The target is a DsrE family protein from Listeria.

Target sequence: MNILLHINDAERFPMLRSNIKNLTKAEFDGTITVVANGGAVKKYYEEDERKFLEAFAERVEFIACCNSLAANHLYAEDLPPMIEIVPNGILEVVERQAEGYGYIKV

Starting minibinder: MYDERIKKIIKVLNKYFKAKSKDPEEFLKALENIANAPDRFSLSRPLKDLYKLALKAAKKDPEAKKALEKVLEFIKAVREIIRENS

In silico complex, binder last:
Amino acid sequence: MNILLHINDAERFPMLRSNIKNLTKAEFDGTITVVANGGAVKKYYEEDERKFLEAFAERVEFIACCNSLAANHLYAEDLPPMIEIVPNGILEVVERQAEGYGYIKV
Amino acid sequence: MYDERIKKIIKVLNKYFKAKSKDPEEFLKALENIANAPDRFSLSRPLKDLYKLALKAAKKDPEAKKALEKVLEFIKAVREIIRENS
């Protein structure tokens, strides 16, 4: 089973962290993919989130929408190294759902 | 390929992994995927994959921390090339 966690709001990042931790504690053996849109992409640049991102870099696929980065005046080139970019996060979500990913809005 | 300079840096890093890594094959494949990427978005996933491989190796073996440092320097160099082309 493949899980897509879609986060649009930076203030929901604590819930995203909890969801990921609980999935790993439950020994979920499928994929965990995060797509960040809107203001949520800002959290990838925050130093206090860096430790979490590093700890889960091997287990979780972290994706940033490039259009959302641009809208927030962020440079994709300055993203932490575990973060993947895609041109359009909404299209990425649709493509992953077509591949059979379970969609969870965070 | 997106930029010839990336291919030159990859040659140096290929040599390093062949000489120093216990399991170089995954690193070499990730570097090949980077070399073959046609645009900046196609670079994103293989750069992340290279980072994840280096991070995993460094957690298992303290001697592999130098490999992680080399990978981080490489990612920076690629990102600077992307910025220059922007």

Every structure and binding outcome here comes from a computed prediction of the interface, and none has been measured.

The first step makes K56E and L72I in the binder, and computed binding drops sharply. Lys56, on helix 3, hydrogen-bonds through its backbone to the target's Glu58. Glu56 only grazes that residue and brings a negative charge toward another. On helix 4, Leu72 rests against the target's Pro81, which isoleucine hardly reaches. Charge repulsion and looser packing could both contribute, and the starting design remains the parent sequence.

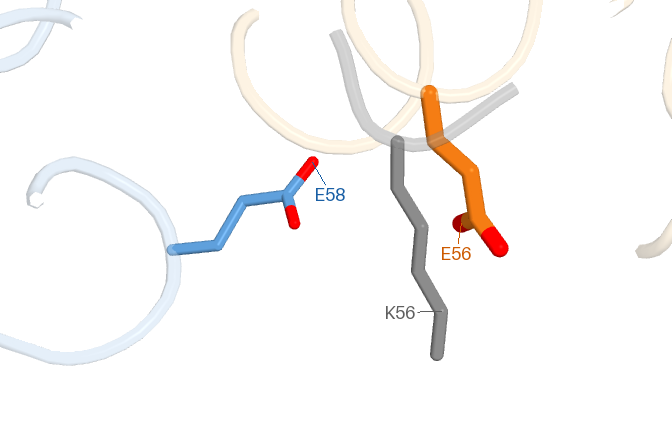
K56E beside the target's Glu58, with the old side chain in gray, the new one in orange and target residues in blue. Each close-up shows one of several predicted models, with close polar atoms joined by dashes; the discussion ignores those that don't recur across predictions.

With K56R and E80K, computed binding goes up. Arg56 forms a salt bridge with the target's Glu58, where lysine offered a backbone hydrogen bond. Position 80 has no lasting contact either way, although lysine there may suit the acidic surface nearby. The salt bridge is the likelier explanation, but the changes are not tested apart. Both enter the parent sequence.

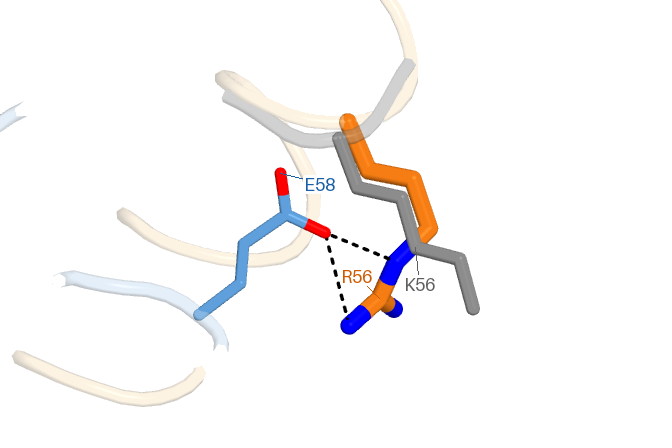
K56R and the target's Glu58.

Next come F41G, K52L, L55Y and R56E, which send computed binding far down. The model cannot place this variant reliably, so only the old contacts offer clues. Glycine removes the ring that lies across the target's Cys66, Ile85, Val86 and Pro87. Around the target's Glu58, the binder gives up Lys52, reverses the charge of Arg56 and puts a larger residue in place of the lightly touching Leu55. The changes are dropped.

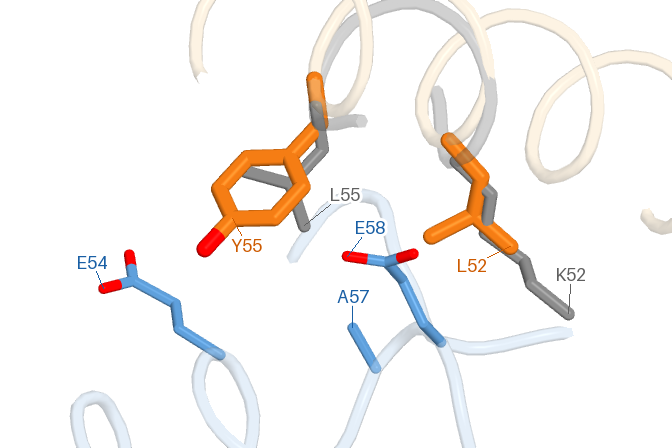
L55Y and K52L near the target's Glu54, Ala57 and Glu58, with the variant overlaid on the earlier pose.

Pairing F41E with R56K lowers computed binding a great deal. Of the patch that Phe41 covers, glutamate reaches only the target's Pro87, and a carboxylate is a poor match for such nonpolar surroundings. Lys56 does not keep arginine's salt bridge to the target's Glu58, and binder Lys52 loses touch with that residue too. Both ends of the interface appear weakened, and the parent sequence stands.

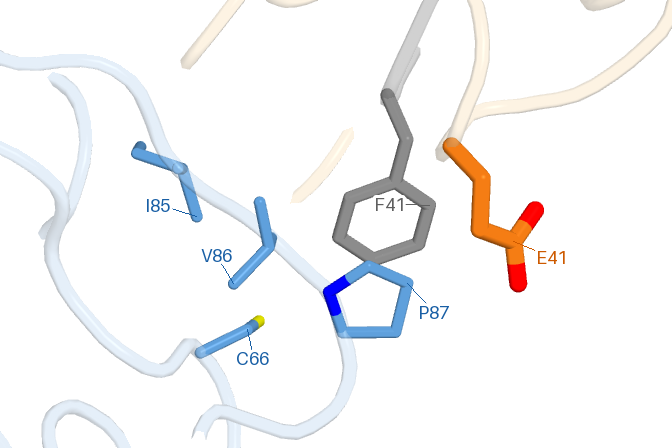
F41E with the target's Cys66, Ile85, Val86 and Pro87.

The following step combines K20N, S42V, A67I and S86Q, and computed binding rises. None of the original residues holds a contact with the target, and among the new ones only Gln86, at the binder's C-terminus, brushes the target's Glu77. That explains little. Valine and isoleucine might firm up the binder's own helical packing, but this is a guess. All four changes carry forward.

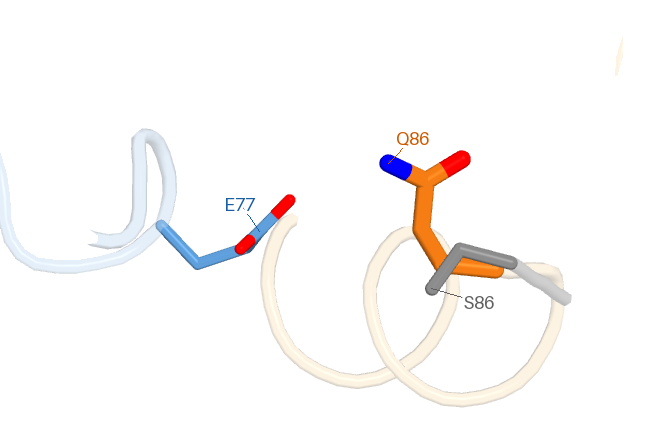
S86Q near the target's Glu77.

K29E and P46L together move computed binding up. Neither position engages the target before or after, and the binder actually loses salt bridges, from Arg40 to the target's Glu77 and from Arg45 to its Glu61 and Glu84. Those pairings therefore look dispensable. Replacing a proline may make helix 3, which carries much of the interface, more regular, though the contacts cannot confirm it. This variant becomes the parent sequence.

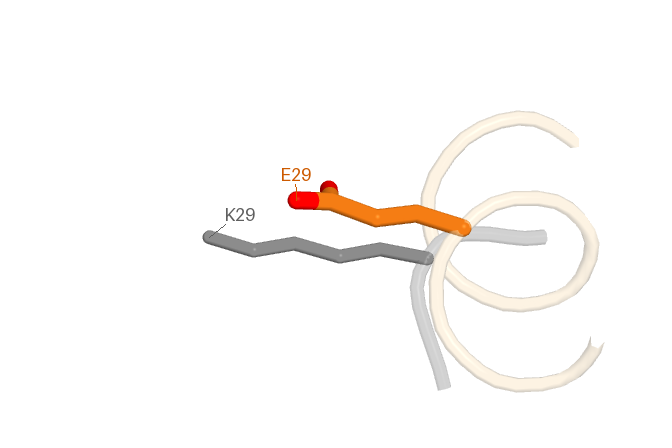
K29E, with no target residue near enough to draw.

After V12A and N33Q, computed binding stays about level. The positions lie on binder helices 1 and 2, and neither the old nor the new side chains maintain contact with the target. The parent sequence is kept.

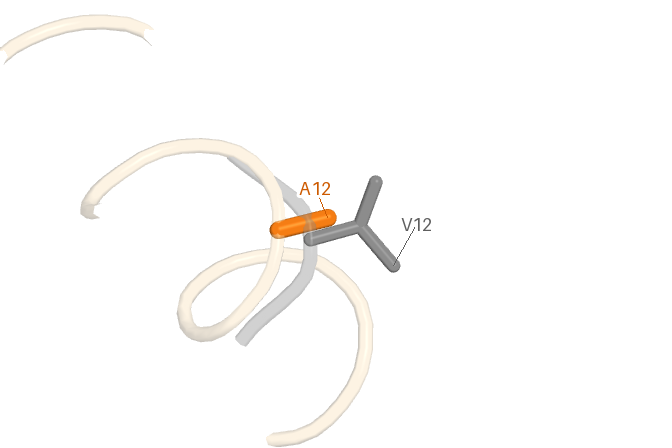
V12A, with no target residue within drawing range.

Trying F41Y with Y51N takes computed binding steeply down. Tyr41 covers the same target residues as phenylalanine. Binder Tyr51, however, spans the target's Pro81 and Met82, while the smaller, polar asparagine reaches only Pro81. Binder Lys52 also slips off the target's Ala57. Lost ring packing at 51 is a plausible cause, although the added hydroxyl at 41 may have its own cost. Neither change is retained.

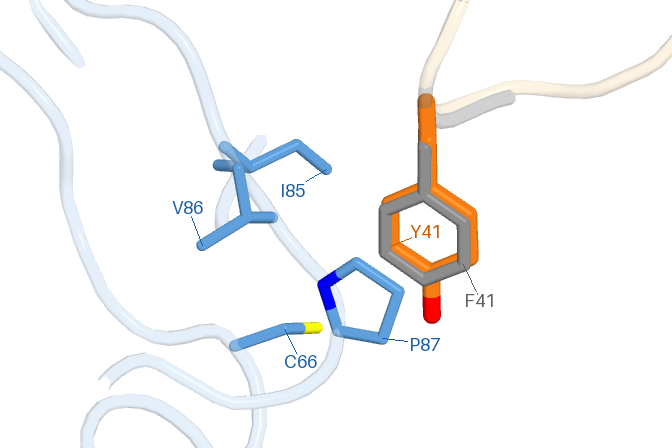
F41Y against the target's Cys66, Ile85, Val86 and Pro87.

For K52D and R79Y, the result is a large fall in computed binding. In the parent sequence, Lys52 lies against the target's Ala57 and Glu58. Arg79, on helix 4, hydrogen-bonds to the backbone of the target's Glu77, Leu79 and Pro80, a job well suited to a guanidinium group with several donors.

The variant docks differently. Asp52 moves to the target's Tyr75, Ala76 and Glu77, making backbone hydrogen bonds but sitting near a like charge, while Tyr79 hydrogen-bonds to its Glu84 and Ile85. These new contacts apparently do not make up for the old arrangement, and the parent sequence stays.

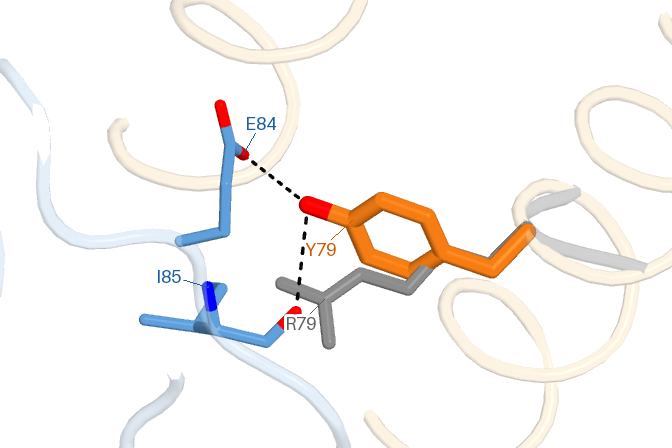
R79Y with the target's Glu84 and Ile85, the old binder overlaid on the new pose.

Computed binding under F41L and K52H goes down heavily, and no dependable docking emerges. Leucine keeps position 41 hydrophobic but lacks the broad, flat face that phenylalanine presents to the patch around the target's Val86. Histidine is shorter than lysine and mostly neutral, so it probably suits the target's Glu58 less well. Either could be responsible, and both are set aside.

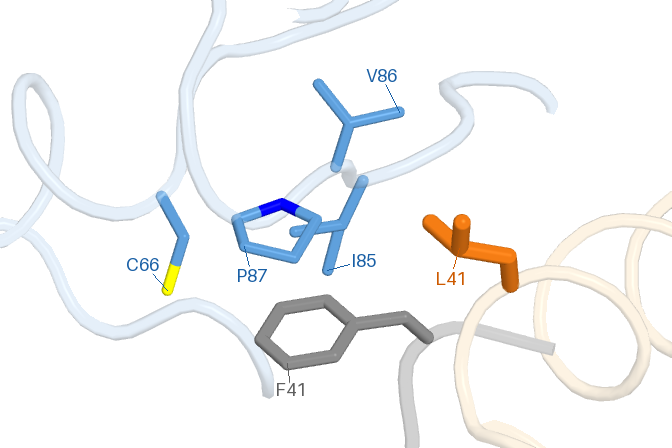
F41L and the target's Cys66, Ile85, Val86 and Pro87.

A step with L55K and R83Q brings computed binding down. Lys55 trades leucine's packing against the target's Glu58 for a hydrogen bond to the backbone of its Glu54, and binder Lys52 loses its contacts with the target's Ala57 and Glu58. Gln83 still touches the target's Tyr75 and hydrogen-bonds to its Ala76 backbone, but cannot keep arginine's salt bridge with its Glu77. The new hydrogen bonds seem to be worth less than what they replace, so the parent sequence is unchanged.

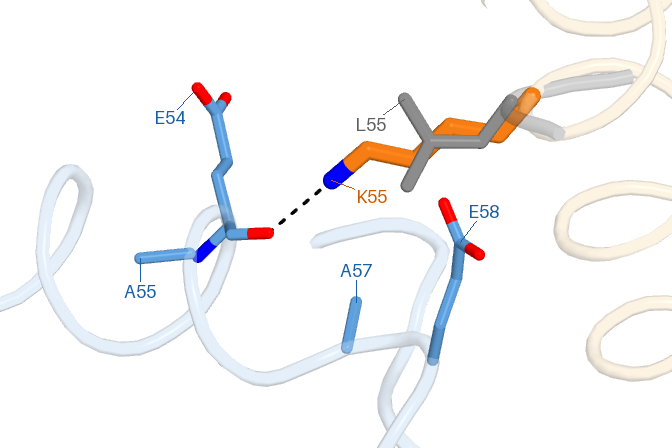
L55K among the target's Glu54, Ala55, Ala57 and Glu58.

Introducing F41W and S44L makes computed binding fall a long way. Tryptophan still meets the target's Cys66, Val86 and Pro87 but misses Ile85. Leu44 now leans on that isoleucine, at the price of serine's hydrogen bond to its backbone. Binder Lys52 also comes away from the target's Ala57 and Glu58. Extra bulk may keep helix 3 from seating properly, and the pair is discarded.

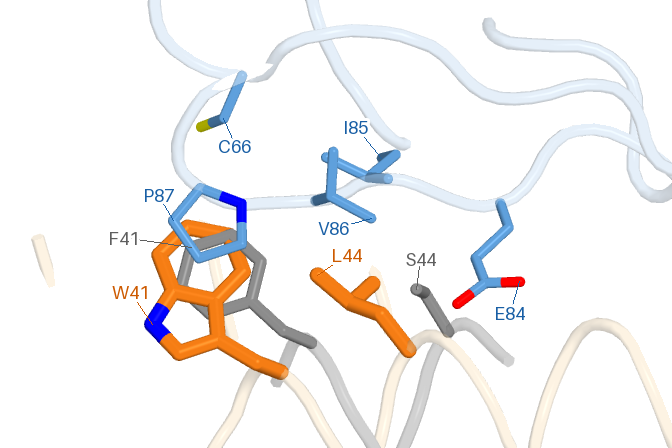
F41W and S44L with the target's Cys66, Glu84, Ile85, Val86 and Pro87.

R40E and K48L leave computed binding much lower. Arg40 only skims the target's Cys66, whereas Lys48 lays its aliphatic stem along the target's Met82 and pairs its charge with the target's Glu84. Neither replacement holds a contact, the binder shifts, and its Lys52 disengages from the target's Ala57 and Glu58. Losing Lys48 looks the more serious, though a glutamate facing this acidic target may also hurt. The parent sequence is retained.

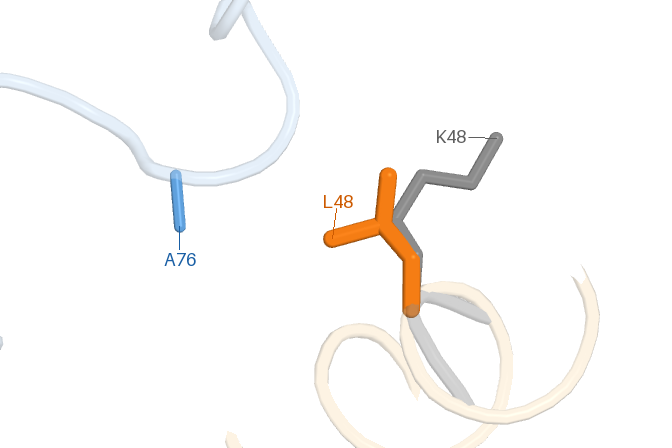
K48L and the target's Ala76, with the old binder overlaid on the new pose.

When S44G, R45I, L72K and I75F are combined, computed binding plunges and the binder's placement becomes uncertain. Glycine removes the hydroxyl suited to bonding with the target's Ile85 backbone, and isoleucine replaces the arginine lying along its Glu84. Beside the target's nonpolar Pro81, Leu72 becomes charged and the marginally involved Ile75 becomes bulkier. The cost cannot be divided among the changes, and none is kept.

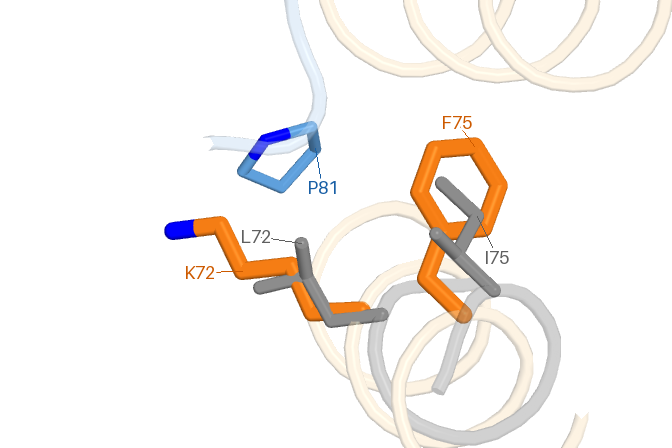
L72K and I75F beside the target's Pro81.

The set R40Q, K48G, Y51F and I75K also drives computed binding far down, with no trustworthy docked structure. Glycine removes Lys48's contacts with the target's Met82 and Glu84, and Lys75 puts a charge near its Pro81. Phe51 preserves the ring and Arg40 has little contact to lose, so those changes look milder, but neither is tested alone. The parent sequence carries on.

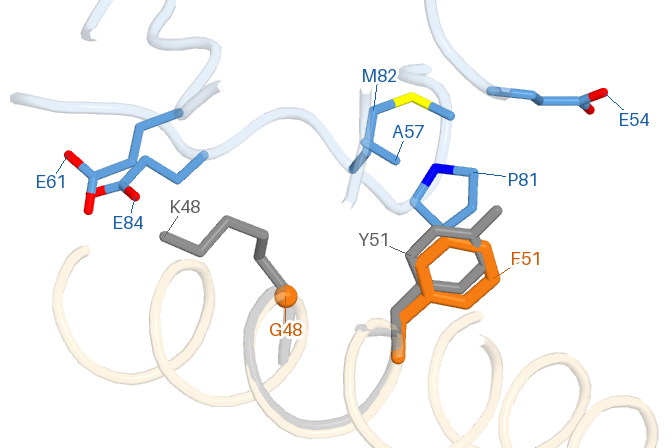
Y51F and K48G with the target's Glu54, Ala57, Glu61, Pro81, Met82 and Glu84, the variant overlaid on the earlier pose.

Putting F41E together with R79K cuts computed binding severely, and the model settles on no clear docking. Glutamate again replaces the ring on the target's nonpolar patch. Lysine keeps the charge at 79, but its single amino group probably cannot span the backbone of the target's Glu77, Leu79 and Pro80 as arginine does. With position 41 changed too, that remains an inference. Both changes are left behind.

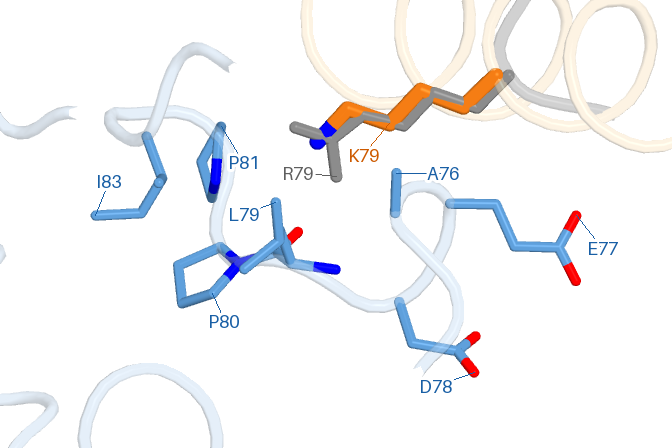
R79K by the target's Ala76 through Pro81 and Ile83, with the variant overlaid on the earlier pose.

With R45N and R79I, computed binding goes down by a wide margin, again without a reliable placement. Asparagine is shorter than the arginine that rests on the target's Glu84, and isoleucine's side chain has no donors for the target backbone that Arg79 engages. The drop fits an anchoring role for Arg79, although Arg45 may share in it. The parent sequence stays as it is.

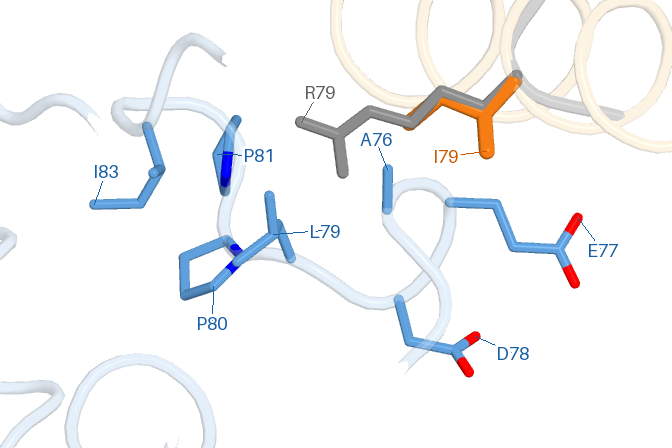
R79I by the target's Ala76 through Pro81 and Ile83, with the variant superposed on the earlier pose.

The best design overall carries K20N, K29E, S42V, P46L, K56R, A67I, E80K and S86Q. Its computed binding is far above that of the starting design, and its interface is predicted with confidence.

Final sequence: MYDERIKKIIKVLNKYFKANSKDPEEFLEALENIANAPDRFVLSRLLKDLYKLALRAAKKDPEAKKILEKVLEFIKAVRKIIRENQ

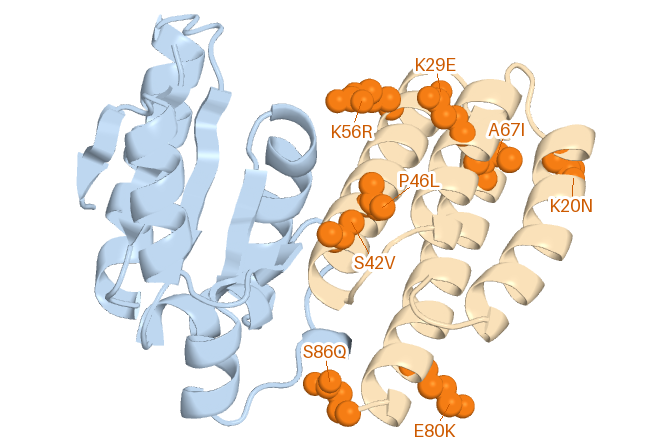
The final complex, with the target in pale blue, the binder in pale orange and side chains that differ from the start as orange spheres.

The predictions favor a binder that covers this target's nonpolar patches and meets the surrounding acids with long, basic side chains. On binder helix 3, that means Phe41 over the target's Cys66 and Ile85 through Pro87, a small hydrogen-bonding Ser44 at its Ile85 backbone, and Tyr51 across its Pro81 and Met82. Binder Lys48 serves the target's Met82 and Glu84, with Arg45 alongside. The target's Glu58 is flanked by binder Lys52 and Leu55 and forms salt bridges with binder Arg56 and Lys59.

On helix 4, the favored residues are Leu72 against the target's Pro81, Arg79 bonding to the backbone of its Glu77, Leu79 and Pro80, and Arg83 at its Tyr75 and Glu77. Away from the interface, a helix-friendly residue in place of the binder's Pro46 may help.

The models argue against acidic residues facing the target's glutamates, shortening the binder's Lys48 or Tyr51, adding bulk at 44, and replacing Phe41 or Arg79, even with similar residues. Because the changes always come in groups, these preferences are inferred from combinations, with the most repeated support for keeping Phe41 and Arg79.